# Tuning a minibinder against a DUF1573 protein

The target was a DUF1573 domain-containing protein from a Desulfobacteraceae bacterium.

Target sequence: MLPGGEGGITLKVDTRGYSGRVHKSATVYSNDPRSKSRLITLEAFIRPLISIAPAVVYLEGKTGHIVKTSVEIKGKRGRELTLEPVHFDLQDKVVYTLEEIEPGIKYTVHFSNVQDLSGTSFGLLRLKTNYPEKPEVSIRIRCRFGP

Starting binder: GNQVYSWPGYGEFNEDEDEDIEDDPDLKEWIKEARELQAEMKKNGYVPMLMSIKLKDGYDIYVRAPINAPKDEIKNVILKLEDNTVTLTVTFKQ

Structure prediction before any mutation:
Amino acid sequence: MLPGGEGGITLKVDTRGYSGRVHKSATVYSNDPRSKSRLITLEAFIRPLISIAPAVVYLEGKTGHIVKTSVEIKGKRGRELTLEPVHFDLQDKVVYTLEEIEPGIKYTVHFSNVQDLSGTSFGLLRLKTNYPEKPEVSIRIRCRFGP
Amino acid sequence: GNQVYSWPGYGEFNEDEDEDIEDDPDLKEWIKEARELQAEMKKNGYVPMLMSIKLKDGYDIYVRAPINAPKDEIKNVILKLEDNTVTLTVTFKQ
Repeated sequence: MLPGGEGGITLKVDTRGYSGRVHKSATVYSNDPRSKSRLITLEAFIRPLISIAPAVVYLEGKTGHIVKTSVEIKGKRGRELTLEPVHFDLQDKVVYTLEEIEPGIKYTVHFSNVQDLSGTSFGLLRLKTNYPEKPEVSIRIRCRFGP
Repeated sequence: GNQVYSWPGYGEFNEDEDEDIEDDPDLKEWIKEARELQAEMKKNGYVPMLMSIKLKDGYDIYVRAPINAPKDEIKNVILKLEDNTVTLTVTFKQ
């Protein structure tokens, strides 16, 4: 449905804050009653510079139990990624290690709780990167341990 | 940054050797679908708008715009990226 003039259509997709597949579409009708409608589609695939999965870590269980989980961080091939932990505020409750799985490309952060952890805690691990576009990444940690 | 592509003029996907595509099964499938769609649209006389847009902030955006209308009904197609918004404008012949 294009009113007068040249008959045009505009579709917009905001790329910020998305990853993976996104799309918008519209159906355009001509003023010729014998013509079929026209489907106009704008499709995109958005890939972030640094992939973090998952961005939130849950360590939950009974006091006395050890729970382990991990987070994968991936950079862009052809651009060496370095990571340096610069902030961690759960030092007495959670242990982490940073492992390089594929040199300069893929990392795993391993998390576990301390033996006698009890109660609810929230924390953050922040890592400095060598990517000027994304100089810092972070992982949120949630702990809940009890009887 | 800001990039502008137009048809007539530019409307074909020219895939660079991009190792990151091989590392992402969903993107690899998306690209395969886009190539198949592009070939079918060319065969049927449609505008086969498919392109890759590389941003300075490191995001990769791959864009396709299936315009289900014959070329002779289309005056122009403009695809641009401004301030993290991809805009497709299709103008039809009167």

All structures and binding effects described here came from computational prediction, not from laboratory measurement.

## The binder's loops and second helix

The first variant mutated the binder at E19V/K56Y/E73R. E19 had no steady contact, K56 grazed target E133, and E73 formed a salt bridge with target R38. The variant ranked about level with the starting design, which remained the current lead. V19 and Y56 made no lasting contacts, while R73 paired with target D32 but sat near the positive R34 and R38. One salt bridge had replaced another, which may explain why reversing the charge mattered so little.

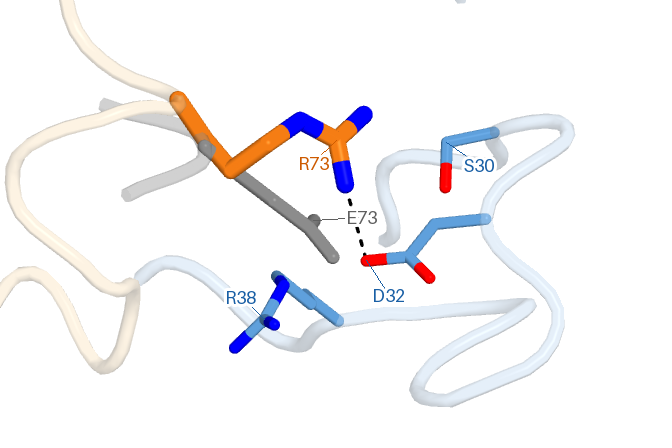
E73R near target S30, D32 and R38, with the old side chain in gray, the new one in orange and target residues in blue. Only one of the repeated predictions is pictured each time, with dashes for its possible hydrogen bonds; the text goes by what most predictions agree on, which may be fewer bonds.

In L27G/E29I/Q94E, the mutated helix residue L27 had rested on target F45. Its neighbor E29 had only brushed target R21, as Q94 had target G5 and E6. The ranking hardly moved. G27 kept little hold on F45, I29 stayed marginal and E94 had no steady partner. Binder I21 and Y62 now packed on F45, possibly making up for the missing leucine.

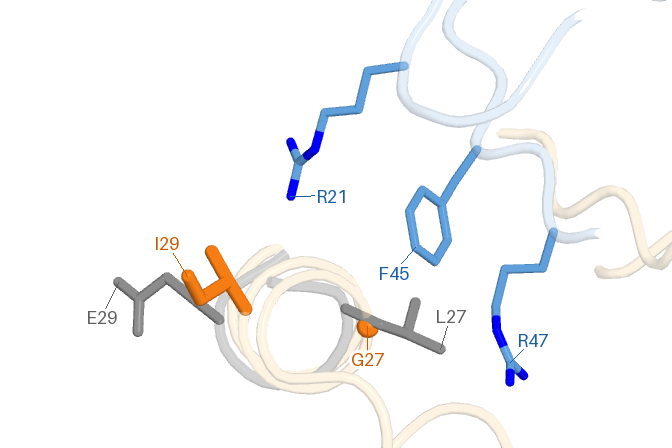
L27G and E29I with target R21, F45 and R47.

Next came I61M/Y62R/L79V. In the binder's third strand, I61 packed on target T15 and Y62 made a backbone hydrogen bond with target F45; L79 lay at the fringe of target L42. The modelled interface held steady. M61 reached target A44 and I46 instead, and V79 lost touch. R62 kept the backbone bond despite approaching the like charge of target R47. Strands pair through main-chain atoms, which probably allowed such a different side chain.

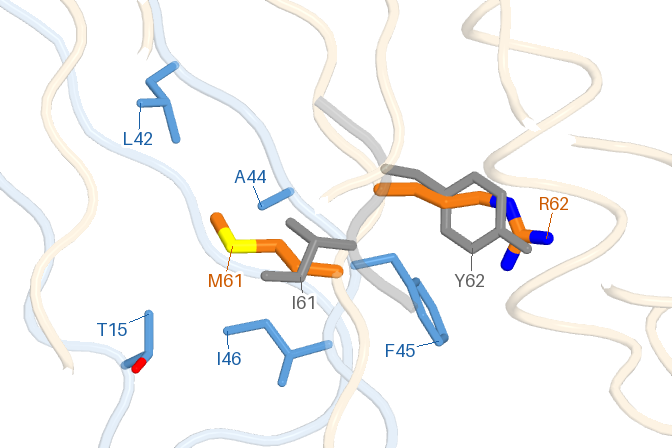
I61M and Y62R among target T15, L42, A44, F45 and I46.

E29V/D57N/Q94D altered peripheral positions: E29 skimmed target R21, D57 had no regular partner, and Q94 skimmed target G5 and E6. This variant ranked neither higher nor lower. V29 still only grazed R21, and N57 and D94 made no steady contacts, so there was apparently little to gain or lose.

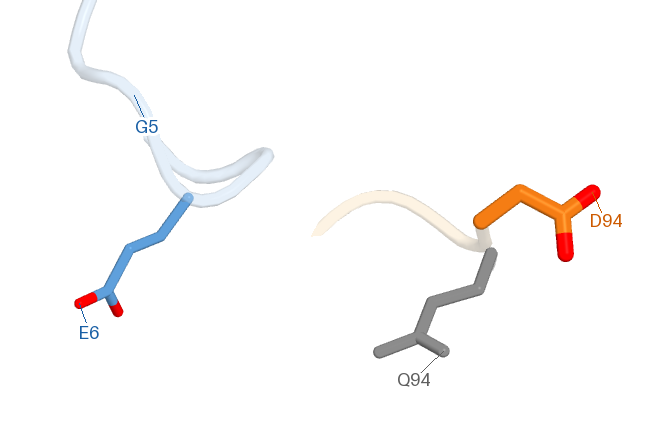
Q94D beside target G5 and E6.

## The paired strands and the neighboring helix

E19D/P66Q/T87F changed the unengaged E19, along with P66, which packed on target T41 and bonded to its backbone, and T87, which lay against target K12. The ranking was essentially unchanged. D19 stayed free, and Q66 kept the backbone bond without the packing. F87 covered target T10 as well as K12, while binder T85 slipped off K12. These small gains and losses may have cancelled.

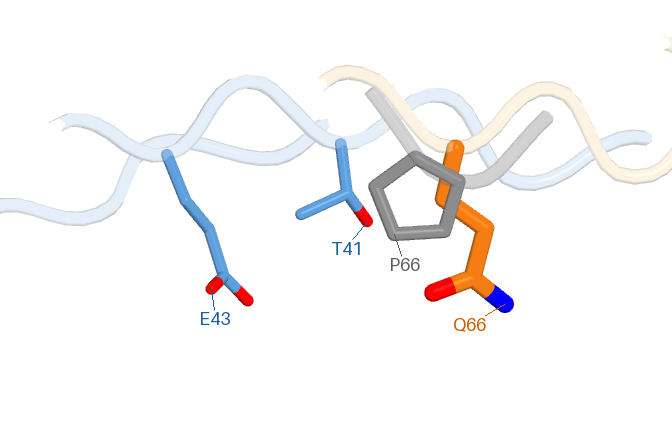
P66Q next to target T41 and E43.

W30Y/E33P/I61Y involved two residues of the binder's second helix. W30 spread across target R21, E43, A44 and F45, and E33 formed a salt bridge with R21. On the third strand, I61 touched target T15.

The modelled interface deteriorated. Y30 reached only F45 and P33 lost the salt bridge, although Y61 added target I46 to its T15 contact. The helix's reduced coverage of the target is a plausible cause. Proline, which lacks the amide hydrogen used in helical bonding, may also have disturbed the helix itself.

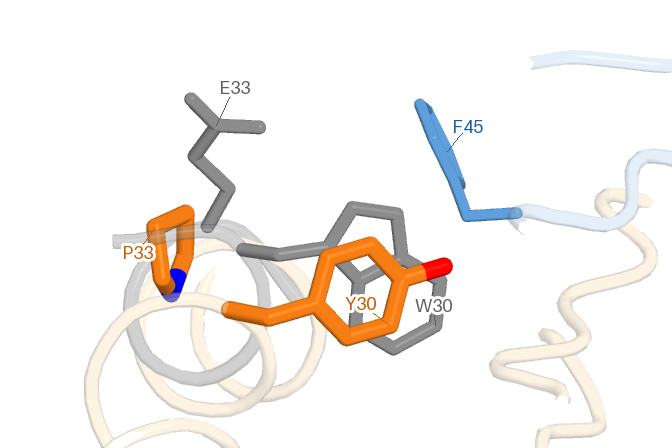
W30Y and E33P near target F45, with the old binder laid onto the new pose.

L27Y/V90Y/F92S combined another replacement of L27, over target F45, with mutations in the binder's fifth strand. There V90 packed on target I9 and F92 on target V28 and I40, with backbone bonds to I9 and G7 respectively. The result ranked alongside the current lead. Y27 had no steady contact, and S92 kept the G7 bond but gave up the packing. Y90 now reached V28 and I40, suggesting that a ring at either strand position could cover this hydrophobic patch.

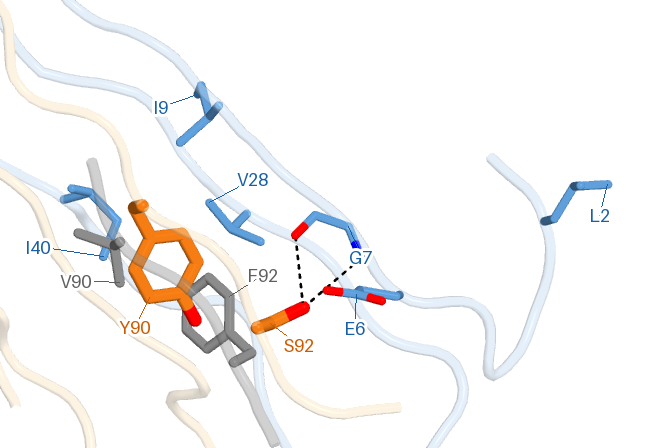
V90Y and F92S with target L2, E6, G7, I9, V28 and I40.

K56F/R64K/K75N replaced K56, at the margin of target E133, and K75, which formed a salt bridge with target E6. It also replaced R64, which held target E43 through a backbone bond, packing and a salt bridge. No real change in rank followed. K64 preserved those interactions, as its similar charge and length would suggest. Neither F56 nor N75 engaged the target, so the E6 bridge appeared dispensable.

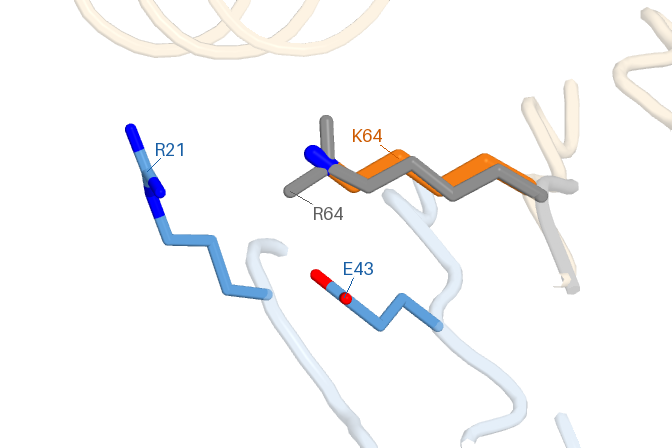
R64K with target R21 and E43.

L27F/K56M/F92L revisited L27 on target F45, K56 near target E133, and F92 on target V28 and I40. The modelled interface was about as good as before. F27 touched target R47 as well as F45, and M56 made no steady contact. L92 retained V28 and the backbone bond to target G7, while binder V90 picked up I40. Again, the two strand positions seemed to share the patch.

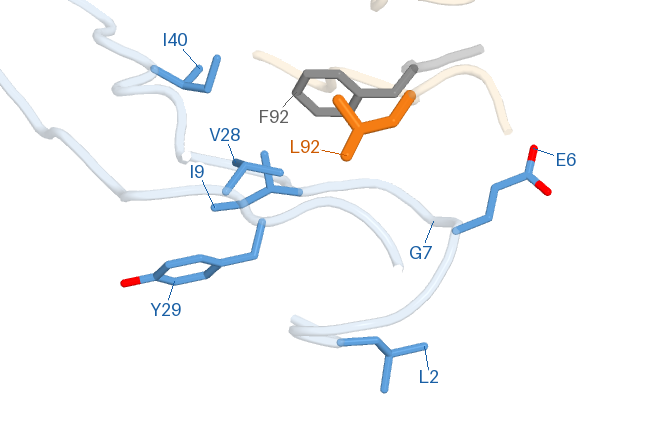
F92L among target L2, E6, G7, I9, V28, Y29 and I40.

## Around the binder's third strand

In the current lead, D26 lay against target F45, D60 had a backbone bond to target R47 and a salt bridge to K76, and T85 touched target K12. Mutating them to give D26N/D60S/T85I left the ranking much as it was. N26 stayed on F45, and I85 added target D14. S60 kept the backbone bond without the bridge, perhaps because exposed charge pairs often contribute little when water competes for them.

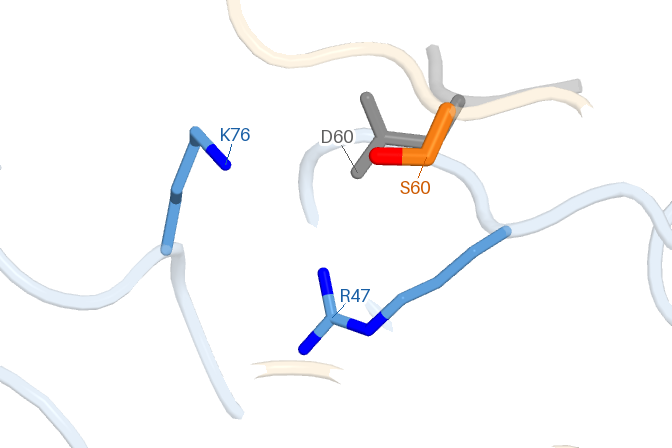
D60S near target R47 and K76.

D60Y/R64Q/T87E removed the charges through which D60 paired with target K76 and R64 with target E43, and changed T87, which rested on target K12. This too ranked on a par with the current lead. Y60 packed on target R47, Q64 hydrogen-bonded to E43, and E87 touched target T10 and K12. Both backbone bonds at positions 60 and 64 survived, suggesting that strand pairing mattered more than charge there.

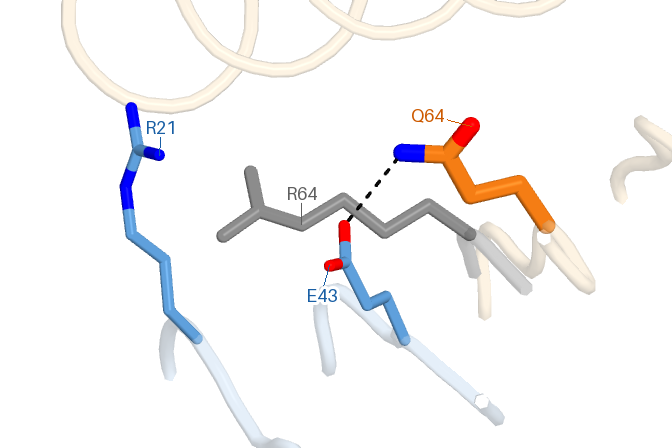
R64Q with target R21 and E43.

I21E/W30F/Y59E changed I21, which had no steady contact, W30, which covered target R21, E43, A44 and F45, and Y59, which packed on target I46 and P48. The modelled interface neither improved nor deteriorated. E21 made a backbone hydrogen bond with target R77, and E59 kept only P48. F30 preserved the tryptophan's whole footprint, unlike the earlier tyrosine with its accompanying mutations. Coverage of this surface therefore seemed more important than having tryptophan itself.

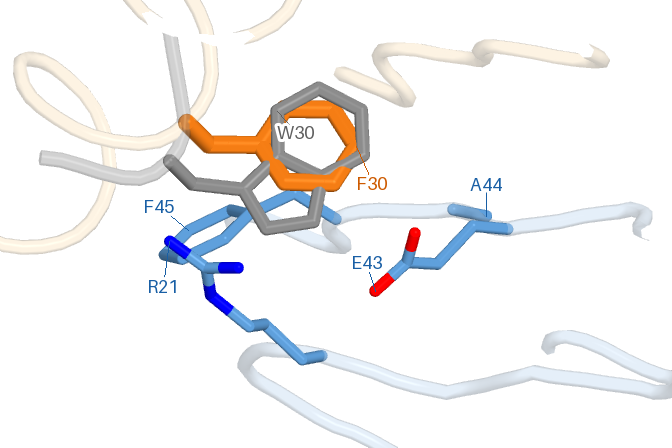
W30F against target R21, E43, A44 and F45.

## The fifth strand and the target's hydrophobic surface

D23Q/A69P/L88M replaced D23, a salt-bridge partner of target R77, and A69, which touched target R38. L88, in the fifth strand, packed on target L42 and bonded to the backbone of L11. The rank stayed about the same. Q23 lost the bridge, P69 added target I40, and M88 reproduced the leucine's contacts. One flexible hydrophobic side chain had presumably just stood in for another.

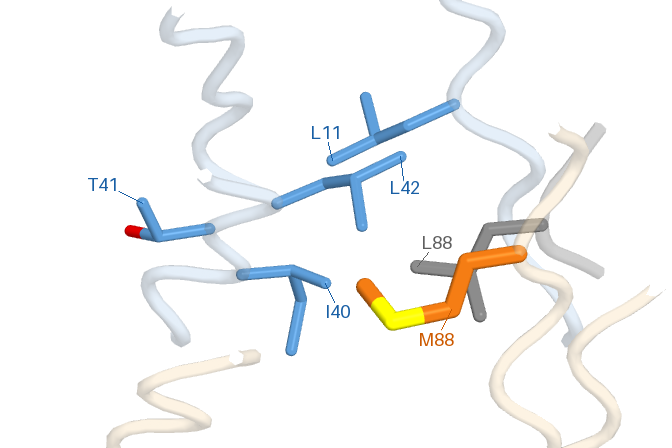
L88M with target L11, I40, T41 and L42.

Of the residues mutated in E19D/T87K/Q94N, T87 packed on target K12, Q94 grazed target G5 and E6, and E19 had no partner. The variant ranked roughly even with the current lead. D19 and N94 made no steady contacts, and K87 lay along target T10 and K12. Position 87 had now accepted aromatic, acidic and basic side chains, suggesting little chemical preference.

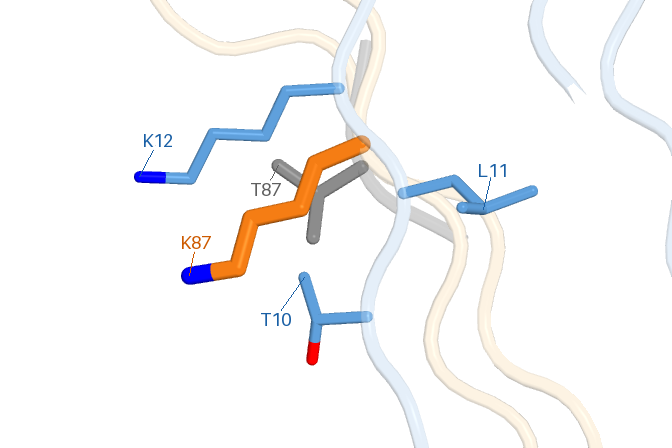
T87K beside target T10, L11 and K12.

I21A/N84Y/V86I changed the unengaged I21 and two residues at the start of the fifth strand. N84 hydrogen-bonded with target T15 and packed on R16, while V86 bonded to the backbone of target V13 and packed on L42.

The modelled interface improved, and this variant became the current lead with all three mutations. A21 just brushed target R47, and Y84 kept the asparagine's contacts. I86 now touched T15 as well as L42, and binder Y59 gained a hydrogen bond to the T15 backbone. Isoleucine suits strands as valine does but is slightly longer, so it may have filled this space better, although its effect was not isolated.

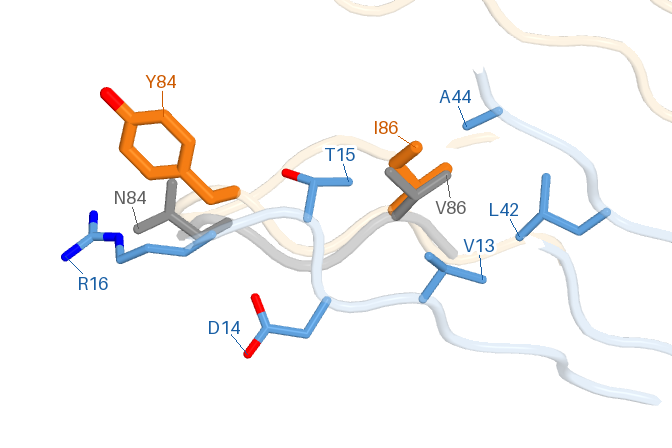
V86I and N84Y among target V13, D14, T15, R16, L42 and A44.

On this new background came W30Q/L88Y/V90A. W30 covered target R21, E43, A44 and F45, L88 packed on target L42, and L88 and V90 bonded to the backbones of target L11 and I9 respectively.

The variant ranked far lower. Q30 touched only F45, and binder Y59 lost its hold on target T15. Both strand bonds remained, with Y88 packing on target I40, T41 and L42, and A90 on I40. The shrunken footprint at position 30, also seen with W30Y, was the likeliest culprit, but the strand mutations could have contributed.

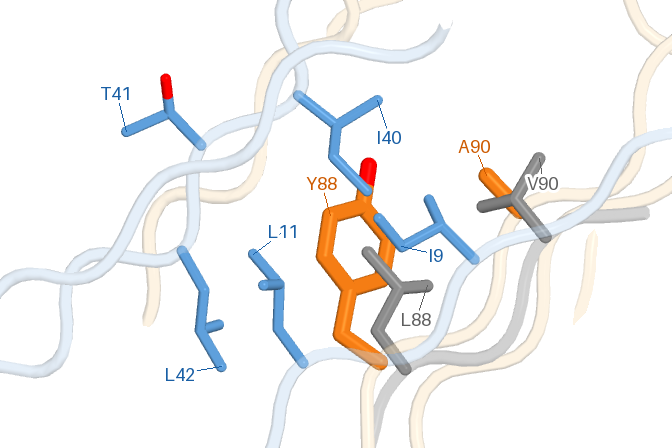
L88Y and V90A with target I9, L11, I40, T41 and L42.

L27P/Y62E/F92W followed. In the current lead, both L27 and Y62 packed on target F45 and R47, and F92 lay on target G7, V28, R38 and I40.

It ranked worse than that lead. P27 merely grazed R47, E62 kept only its backbone bond to F45, and binder W30 lost target R21 and A44. W92 packed on target G8, I9, V28 and I40. Positions 27 and 62 had each tolerated other mutations, so losing their packing together, or distorting the helix with proline, may have been responsible.

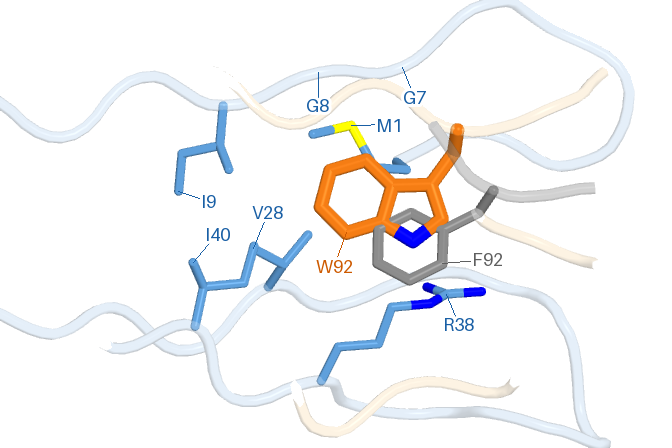
F92W with target M1, G7, G8, I9, V28, R38 and I40.

Y59T/Y84N/L88Y restored the original asparagine at position 84, where tyrosine had contacted target T15 and R16. Y59 had packed on target T15, I46 and P48 and bonded to the T15 backbone, and L88 had packed on target L42.

This variant ranked higher and became the current lead. T59 touched only P48, and N84 kept the same contacts as before. Y88 held its backbone bond to target L11 while spreading over L11, I40 and L42. Elsewhere, binder A65 settled onto L42 and binder D57 formed a salt bridge with target K134. The broad ring plausibly covered the hydrophobic surface better than leucine, though it cannot be credited alone. Its success here, with W30 and V90 intact, suggests that it had not caused the earlier steep drop by itself.

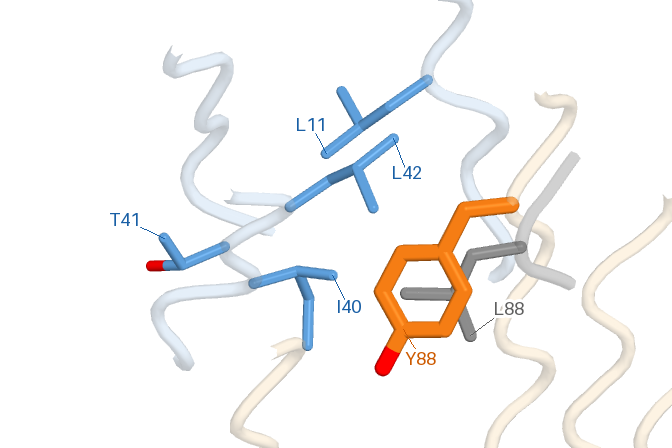
L88Y against target L11, I40, T41 and L42.

## What this target wants

That last variant was the best overall. Carrying I21A/Y59T/V86I/L88Y relative to the starting binder, it ranked far better than the start and had a confidently predicted interface.

Final binder: GNQVYSWPGYGEFNEDEDEDAEDDPDLKEWIKEARELQAEMKKNGYVPMLMSIKLKDGTDIYVRAPINAPKDEIKNVILKLEDNTITYTVTFKQ

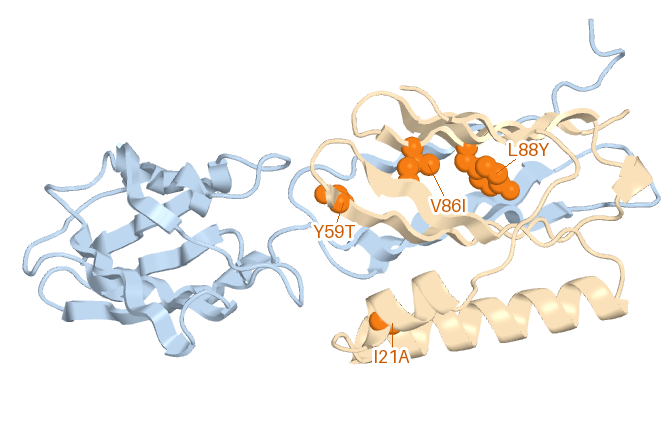
The final complex, with the target in pale blue, the binder in pale orange and side chains that differ from the start as orange spheres.

The predictions favor a binder that pairs with two target strands. Binder positions 60, 62, 64 and 66 bond to the backbones of target R47, F45, E43 and T41, while 84, 86, 88 and 90 bond to target T15, V13, L11 and I9.

Between these strands, the models favor substantial hydrophobic side chains: isoleucine at 86 against target T15 and L42, and tyrosine at 88 over target L11, I40 and L42, though each arrived with other mutations. Position 90 or 92 should cover target V28 and I40. On the helix, position 30 wants tryptophan or phenylalanine lying across target R21, E43, A44 and F45.

The salt bridges at binder positions 23, 60, 64, 73 and 75 appeared replaceable, and position 87 was permissive. The predictions argue against shrinking the footprint of position 30, putting proline in the second helix, or stripping the packing from 27 and 62 together, with the caveat that none of these was tested alone.